# Editing a minibinder against a MucR family regulator

The target was a bacterial transcriptional regulator of the MucR family.

Target sequence: MDNQRDLVRMAAEIAAAYVSANPVQAQELPALIRTVHSALLEVSGVTAVAAESVLEPAVSIKKSVTADYIICLEDGKKFKSLKRHLRTRYAMTPEEYRTKWSLPHDYPMVAPNYAKERSNLAKRMGLGQTRKGG

Starting binder, a three-helix design of 64 residues: SQKELAEQIKLAFWQVADANEDLSDKAFKRKLRALVRYFVEEKGMDRRLAERVIRTFMEDEGEQ

Modelled complex:
């Protein structure tokens, strides 16, 4: 928060110093300030200081789901199932999570291979029980 | 066999997780450890295996 205001202040100071020695038309000043501010972001290593209040996921949404794990967009941690993590750390349901990050309604909460393992095991145990019962 | 017991306890863990989505981490771990005790003491599951299975399950499900 304070760092973002500091960068805006520094950009204004640099632009003011520049224009004191270099004639710049008033209509060019906004572009100059944006250029200086972008340069400050780049050298400071801060890539997420966007001017708008845009949510910044920990990883790209496309890369967040793999066959074996899902990467939580809140914190970048890998899990095979997200539900409990979201609830216990963020007090968030799967629906709230999908809404927050504008995810499709079918965005998985369980990694595909983990869901497959669970389904296969449940079928195997059900078949074993049924066969023994006779 | 110990492999079959590991599969059985993992399925029981998933059933507990599905039925108890609202439990705190502490209460959830307590239920899973009760299952570990049952499988070790009543079904003859190897304790070191049971501890590995519960640890892996909790990591997969976002528990720490």
């Amino acid at each position: 928060m304070d760092n973002q205001r500091d960068l805006v202040r520094m950009a204004a100071e640099i632009a003011a110093a520049y224009v004191s020695a270099n004639p710049v038309q008033a209509q060019e000043l906004p572009a100059l300030i944006r250029t200086v501010h972008s340069a400050l972001l780049e050298v400071s290593g801060v890539t997420a200081v966007a001017a708008e209040s845009v949510l910044e996921p920990a990883v790209s949404i496309k890369k967040s789901v793999t066959a074996d794990y899902i990467i939580c967009l809140e914190d970048g941690k890998k899990f095979k199932s997200l539900k409990r993590h979201l609830r216990t750390r963020y007090a968030m349901t799967p629906e709230e999570y999908r809404t927050k990050w504008s995810l499709p309604h079918d965005y998985p909460m369980v990694a595909p291979n983990y869901a497959k393992e669970r389904s296969n095991l449940a079928k195997r145990m059900g078949l074993g029980q049924t066969r023994k019962g006779g | 066999s110990q492999k079959e017991l590991a599969e059985q306890i993992k399925l029981a863990f998933w059933q507990v997780a599905d039925a108890n989505e609202d439990l705190s981490d502490k209460a959830f771990k307590r239920k899973l450890r009760a299952l570990v005790r049952y499988f070790v003491e009543e079904k003859g599951m190897d304790r070191r295996l049971a501890e590995r299975v519960i640890r892996t399950f909790m990591e997969d499900e976002g528990e720490q």

The site on the target spanned two segments. One ran from strand residue F79 through loop residues K80 and S81 into a helix carrying K83, R84, H85, R87, T88 and R89. The other was a helical stretch from Y114 to M125. All structures and outcomes here were predicted, with no experiments behind them.

## Round 1: D60→Y

D60, in the binder's third helix, made backbone hydrogen bonds with the backbone of target K80 and S81 and rested against K80 and Y114. Tyrosine appeared to impair predicted binding, so the starting design remained the current lead. The variant could not be placed reliably on the target, but a bulky ring may have suited the spot beside K80 less well than a small acid.

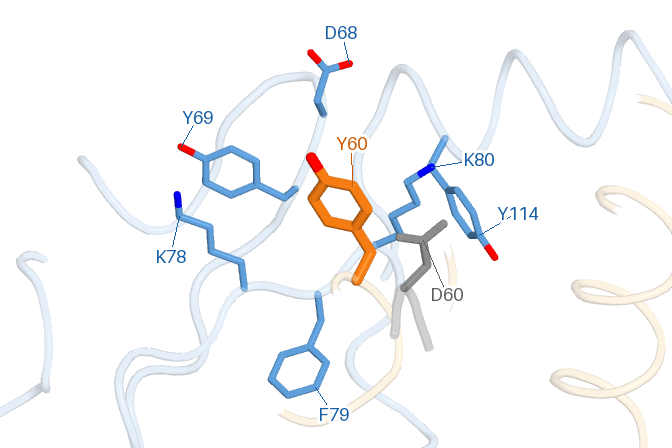
D60→Y near target F79, K80 and Y114, with the old side chain in gray, the new one in orange and target residues in blue. In every panel, a dashed line is a polar contact in that particular model; the text counts only contacts that most of the models share.

## Round 2: F28→L

F28, in the binder's second helix, lay against target R84. Computed against the current lead, leucine was positive for binding and was carried forward. It kept the R84 contact, while binder L11 gained one with target L121. A smaller nonpolar side chain may have fitted better along the arginine's hydrocarbon stem.

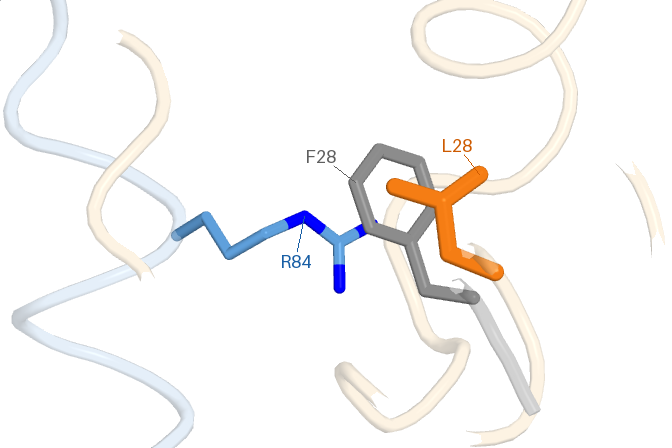
F28→L beside target R84.

## Round 3: F57→L

F57, in the binder's third helix, only grazed target Y114. Predicted binding after the edit was tentatively unchanged, and the current lead stayed. Leucine was just as peripheral. Elsewhere, binder K10 and E63 gained contacts with target L121 and R84, respectively, and binder D60 lost its contact with Y114, to no evident net effect.

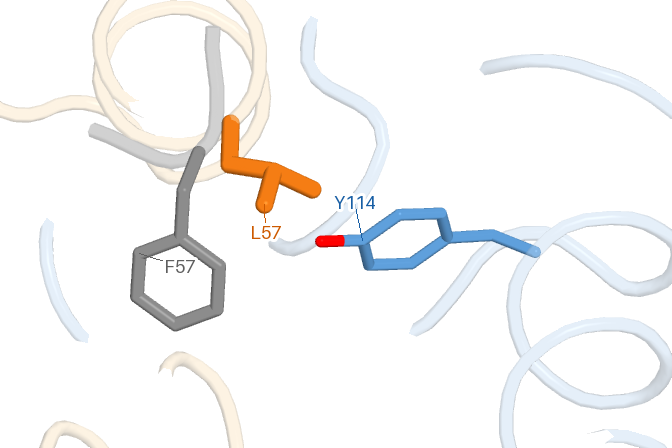
F57→L beside target Y114.

## Round 4: E63→V

E63, in the binder's tail, brushed target F79. Predicted affinity for the valine variant went up sharply, making it the current lead. V63 only skimmed target R84, while binder D25 gained contact with target T88 and binder L11 lost contact with L121. These small shifts did not explain so large a gain.

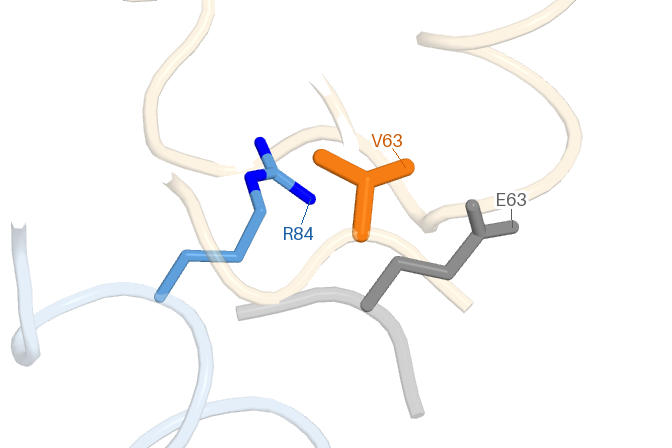
E63→V near target R84.

## Round 5: Q15→R/L28→S/E61→D

Binder Q15, in the first helix, scarcely reached target L127, and L28 rested on target R84. E61, in the third helix, lay against target Y114 and hydrogen-bonded to it. The edits left a much weaker predicted binder and were dropped.

R15 found no steady partner, S28 hydrogen-bonded to R84, and D61 lost Y114. Losing nonpolar packing at 28 or the hold on Y114 could have mattered, but this round could not separate the edits.

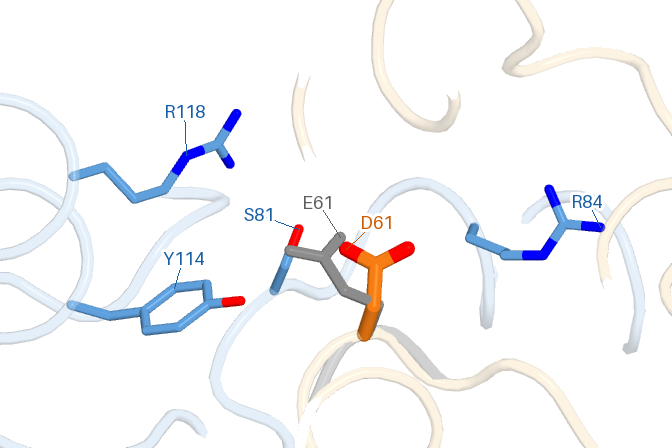
E61→D near target S81, R84, Y114 and R118.

## Round 6: D22→K

D22, in the loop after the binder's first helix, had a backbone hydrogen bond with target R87. With lysine there, modelled binding was presumably maintained, and the edit was not kept. K22 hardly met R87, but binder E21 gained a backbone hydrogen bond with target R84, perhaps compensating.

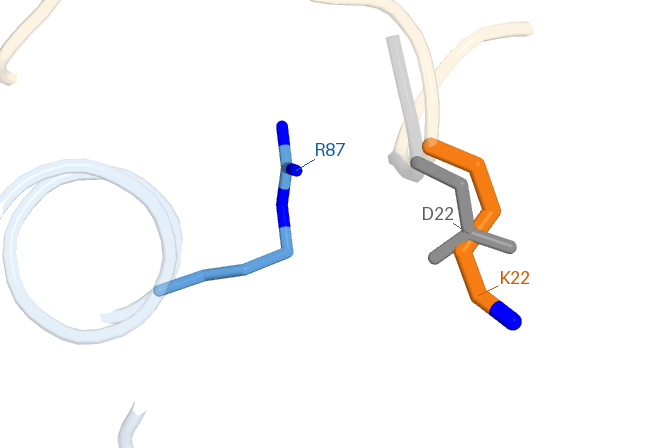
D22→K beside target R87.

## Round 7: D22→Y/L23→E/E61→L

Backbone hydrogen bonds linked binder D22 to target R87 and binder L23 to R84 and R87, while E61 held target Y114. The combination appeared to impair predicted binding and was set aside.

Y22 leaned on R87, and E23 preserved the backbone bonds. L61 touched target S81 and Y114, but its side chain could not hydrogen-bond. That was a plausible cost, though the loop edits could also have contributed.

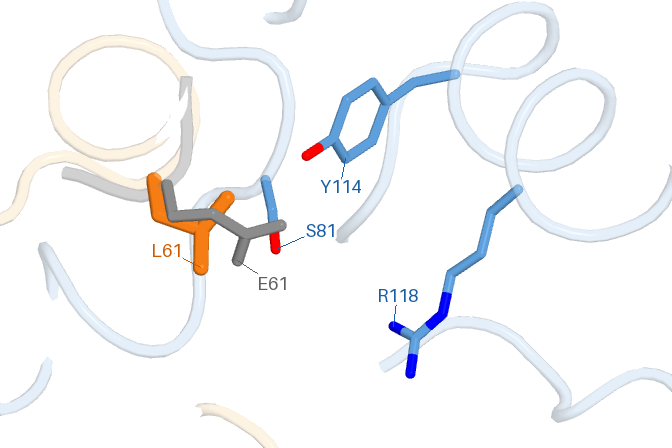
E61→L near target S81, Y114 and R118.

## Round 8: Q15→F/D22→S/L23→R

Binder Q15 sat at the edge of target L127, while D22 and L23 made their backbone bonds to the target's arginines. The computed outcome was flat for binding, leaving the current lead in place.

F15 had no lasting contact, S22 only brushed R87, and R23 retained the bonds to R84 and R87. The loop probably tolerated such different side chains because it bound largely through its backbone.

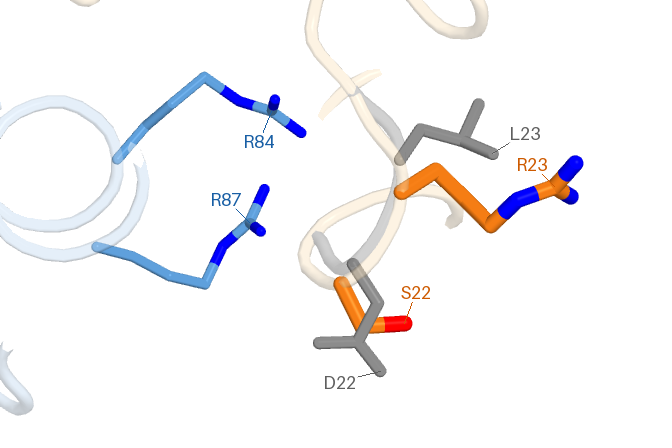
D22→S/L23→R beside target R84 and R87.

## Round 9: D60→R

Binder D60 still paired with the backbone of target K80 and S81 and touched Y114. Predicted binding after the switch to arginine was, tentatively, much reduced, so aspartate stayed.

R60 kept the backbone bonds and formed a salt bridge with target E117, but no longer lay against Y114. Placing a long, positive side chain beside K80 may have cost more than the bridge returned.

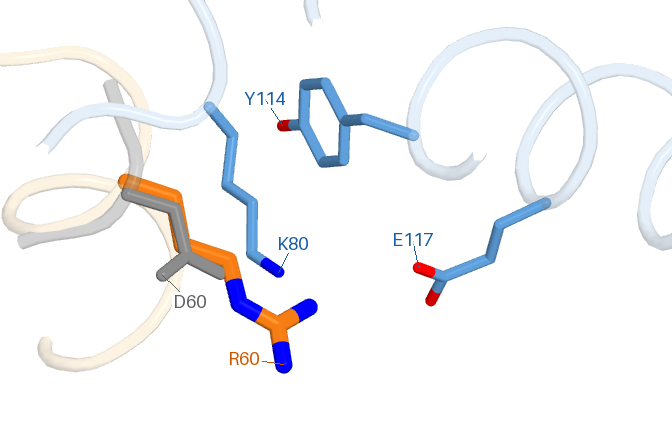
D60→R with target K80, Y114 and E117.

## Round 10: E61→G

Binder E61 supplied both packing and a hydrogen bond at target Y114. Predicted affinity for the glycine variant went down steeply, and it was discarded. G61 made only glancing contact with target F79, S81, R84 and H85. Losing the grip on Y114 probably hurt, and glycine's flexibility may also have loosened the helix.

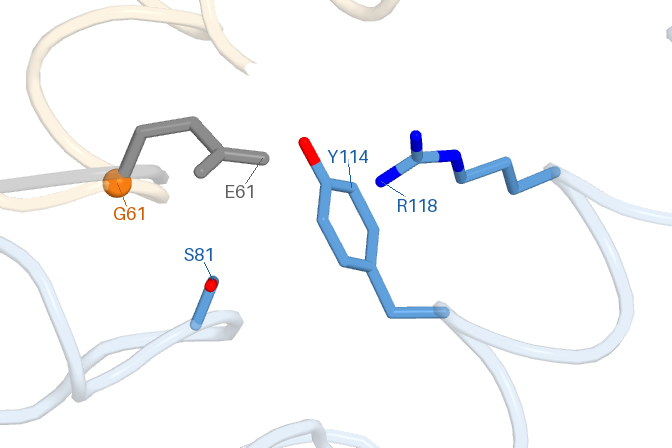
E61→G near target S81, Y114 and R118.

## Round 11: E4→M/F57→L/E59→Y

Binder E4, in the first helix, grazed target M125. F57 and E59, in the third, lightly touched target Y114 and F79, respectively. The edits left a stronger predicted binder, which became the current lead.

All three new side chains stayed peripheral. Binder E61 gained a hydrogen bond to target S81, while binder D25 and D60 lost their respective contacts with T88 and Y114. The contacts gave no clear explanation, and no single edit could be credited, although F57→L alone had been neutral earlier.

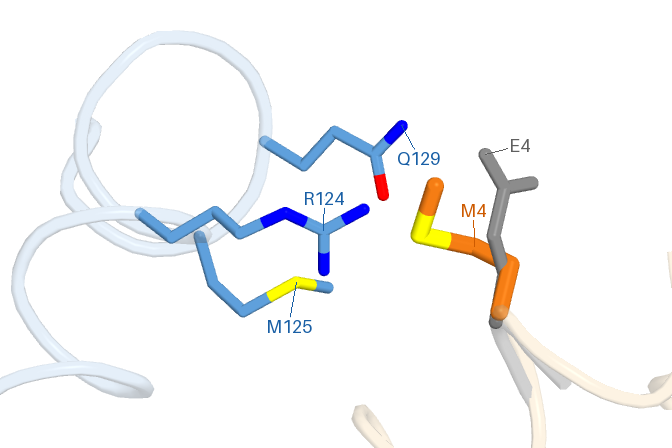
E4→M near target R124, M125 and Q129.

## Round 12: E7→D

E7, in the binder's first helix, rested on target L121 and formed a salt bridge with R124. With aspartate in place, binding was expected to be maintained, and the current lead kept E7. D7 preserved both contacts and added target M125, suggesting that either acid could reach the arginine.

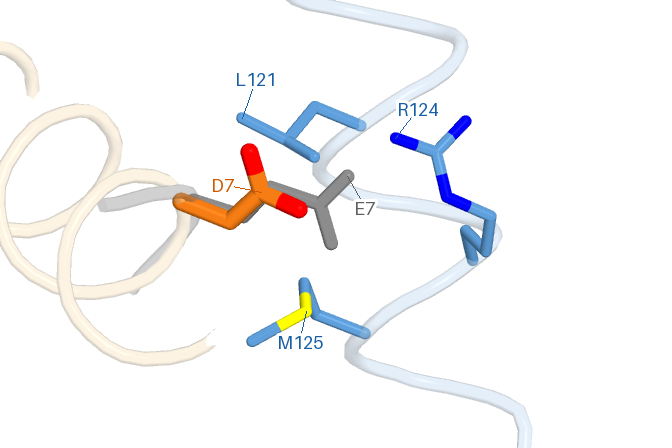
E7→D with target L121, R124 and M125.

## Round 13: L28→E

Binder L28 lay along target R84. Glutamate appeared to impair predicted binding severely and was not adopted.

E28 still touched R84 and even formed a salt bridge with it, but binder L23 lost its backbone bond to that arginine and D25 lost its salt bridge. The new acid may have competed with R84's existing partners while removing useful nonpolar surface.

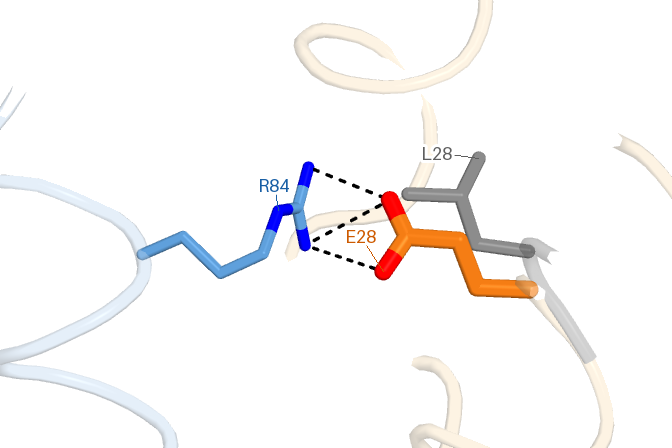
L28→E beside target R84.

## Round 14: E61→D

Binder E61 now hydrogen-bonded to target S81 and Y114 and sat against the tyrosine. Computed against the current lead, aspartate was flat for binding and was not carried forward.

D61 lost the S81 bond but kept both interactions with Y114, probably the more important partner. This hinted that round 5's drop depended on the accompanying edits, although the background had since changed.

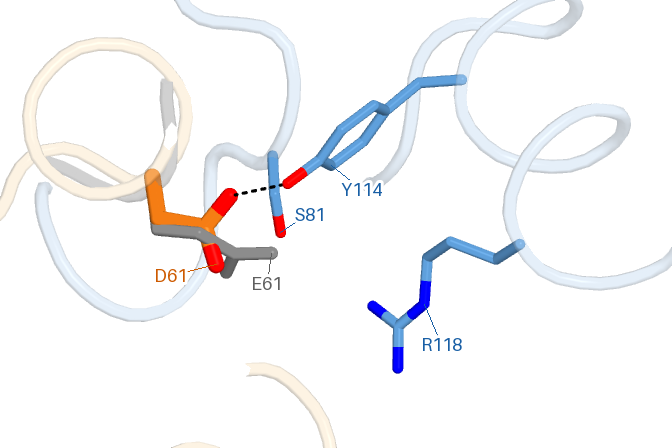
E61→D near target S81, Y114 and R118.

## Round 15: Q64→Y

Q64, the binder's last residue, made faint contact with target R89. Predicted binding after the edit was tentatively reduced, so glutamine stayed. Y64 settled against target F79 and R89 and hydrogen-bonded to H85, and binder L57 gained packing with Y114. The added contacts did not explain the decline.

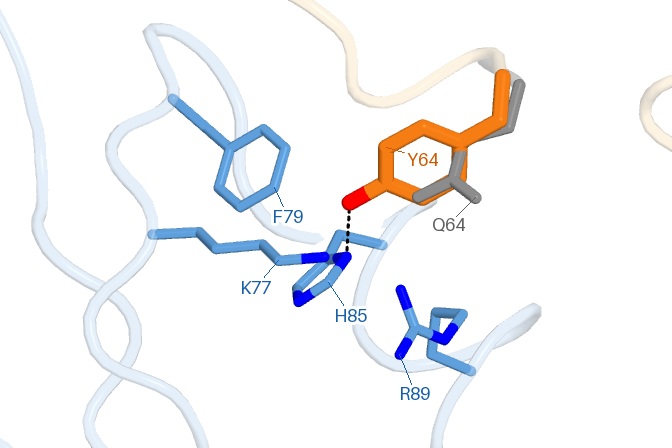
Q64→Y near target F79, H85 and R89.

## Round 16: W14→E

W14, in the binder's first helix, nestled among target Y114, E117, R118 and L121 and hydrogen-bonded to Y114. Predicted affinity for the glutamate variant fell sharply, and the edit was dropped. No reliable bound arrangement emerged. Glutamate probably could not replace the broad aromatic surface, and E117 may have repelled it.

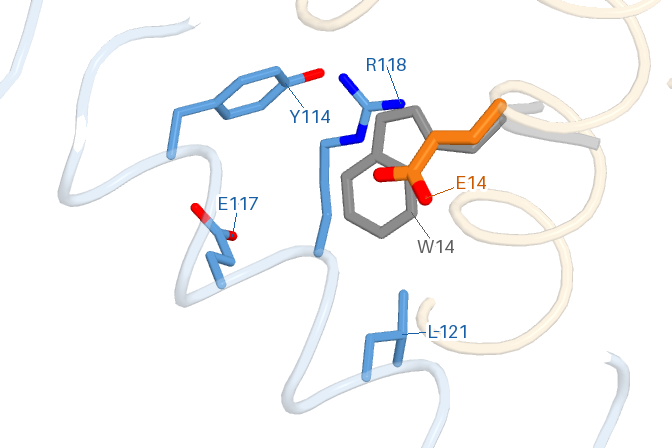
W14→E with target Y114, E117, R118 and L121.

## The final design: E4→M/F28→L/F57→L/E59→Y/E63→V

The best variant came from round 11. It had a confidently modelled interface and was predicted to bind far better than the start.

Final sequence: SQKMLAEQIKLAFWQVADANEDLSDKALKRKLRALVRYFVEEKGMDRRLAERVIRTLMYDEGVQ

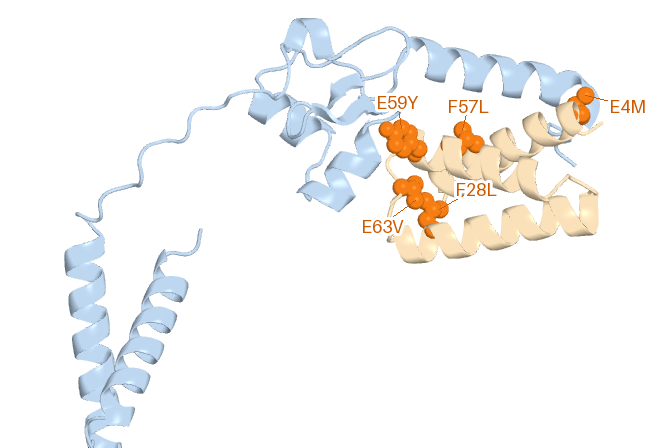
The final complex, with the target in pale blue, the binder in pale orange and side chains that differ from the start as orange spheres.

## What this target wants

Along the binder's first helix, the predictions favored tryptophan at 14 and accepted either acid at 7, opposite target R124. Binder Q8 and L11 covered the patch around target M125, while K10 and D18 paired with target E117 and R118, though none of these four was varied.

Around target R84 and R87, the predictions favored backbone hydrogen bonds from the binder's loop, with latitude in the side chains at 22 and 23, and a medium-sized nonpolar residue at 28. In the third helix, they favored aspartate at 60, beside target K80, and an acid at 61 able to hydrogen-bond to target Y114. Valine was preferred to glutamate at 63, for unclear reasons.

The predictions argued against an acid at binder position 14 or 28, a bulky or positive residue at 60, glycine at 61 and tyrosine at 64. They also warned against adding a salt bridge at the expense of contacts already in place.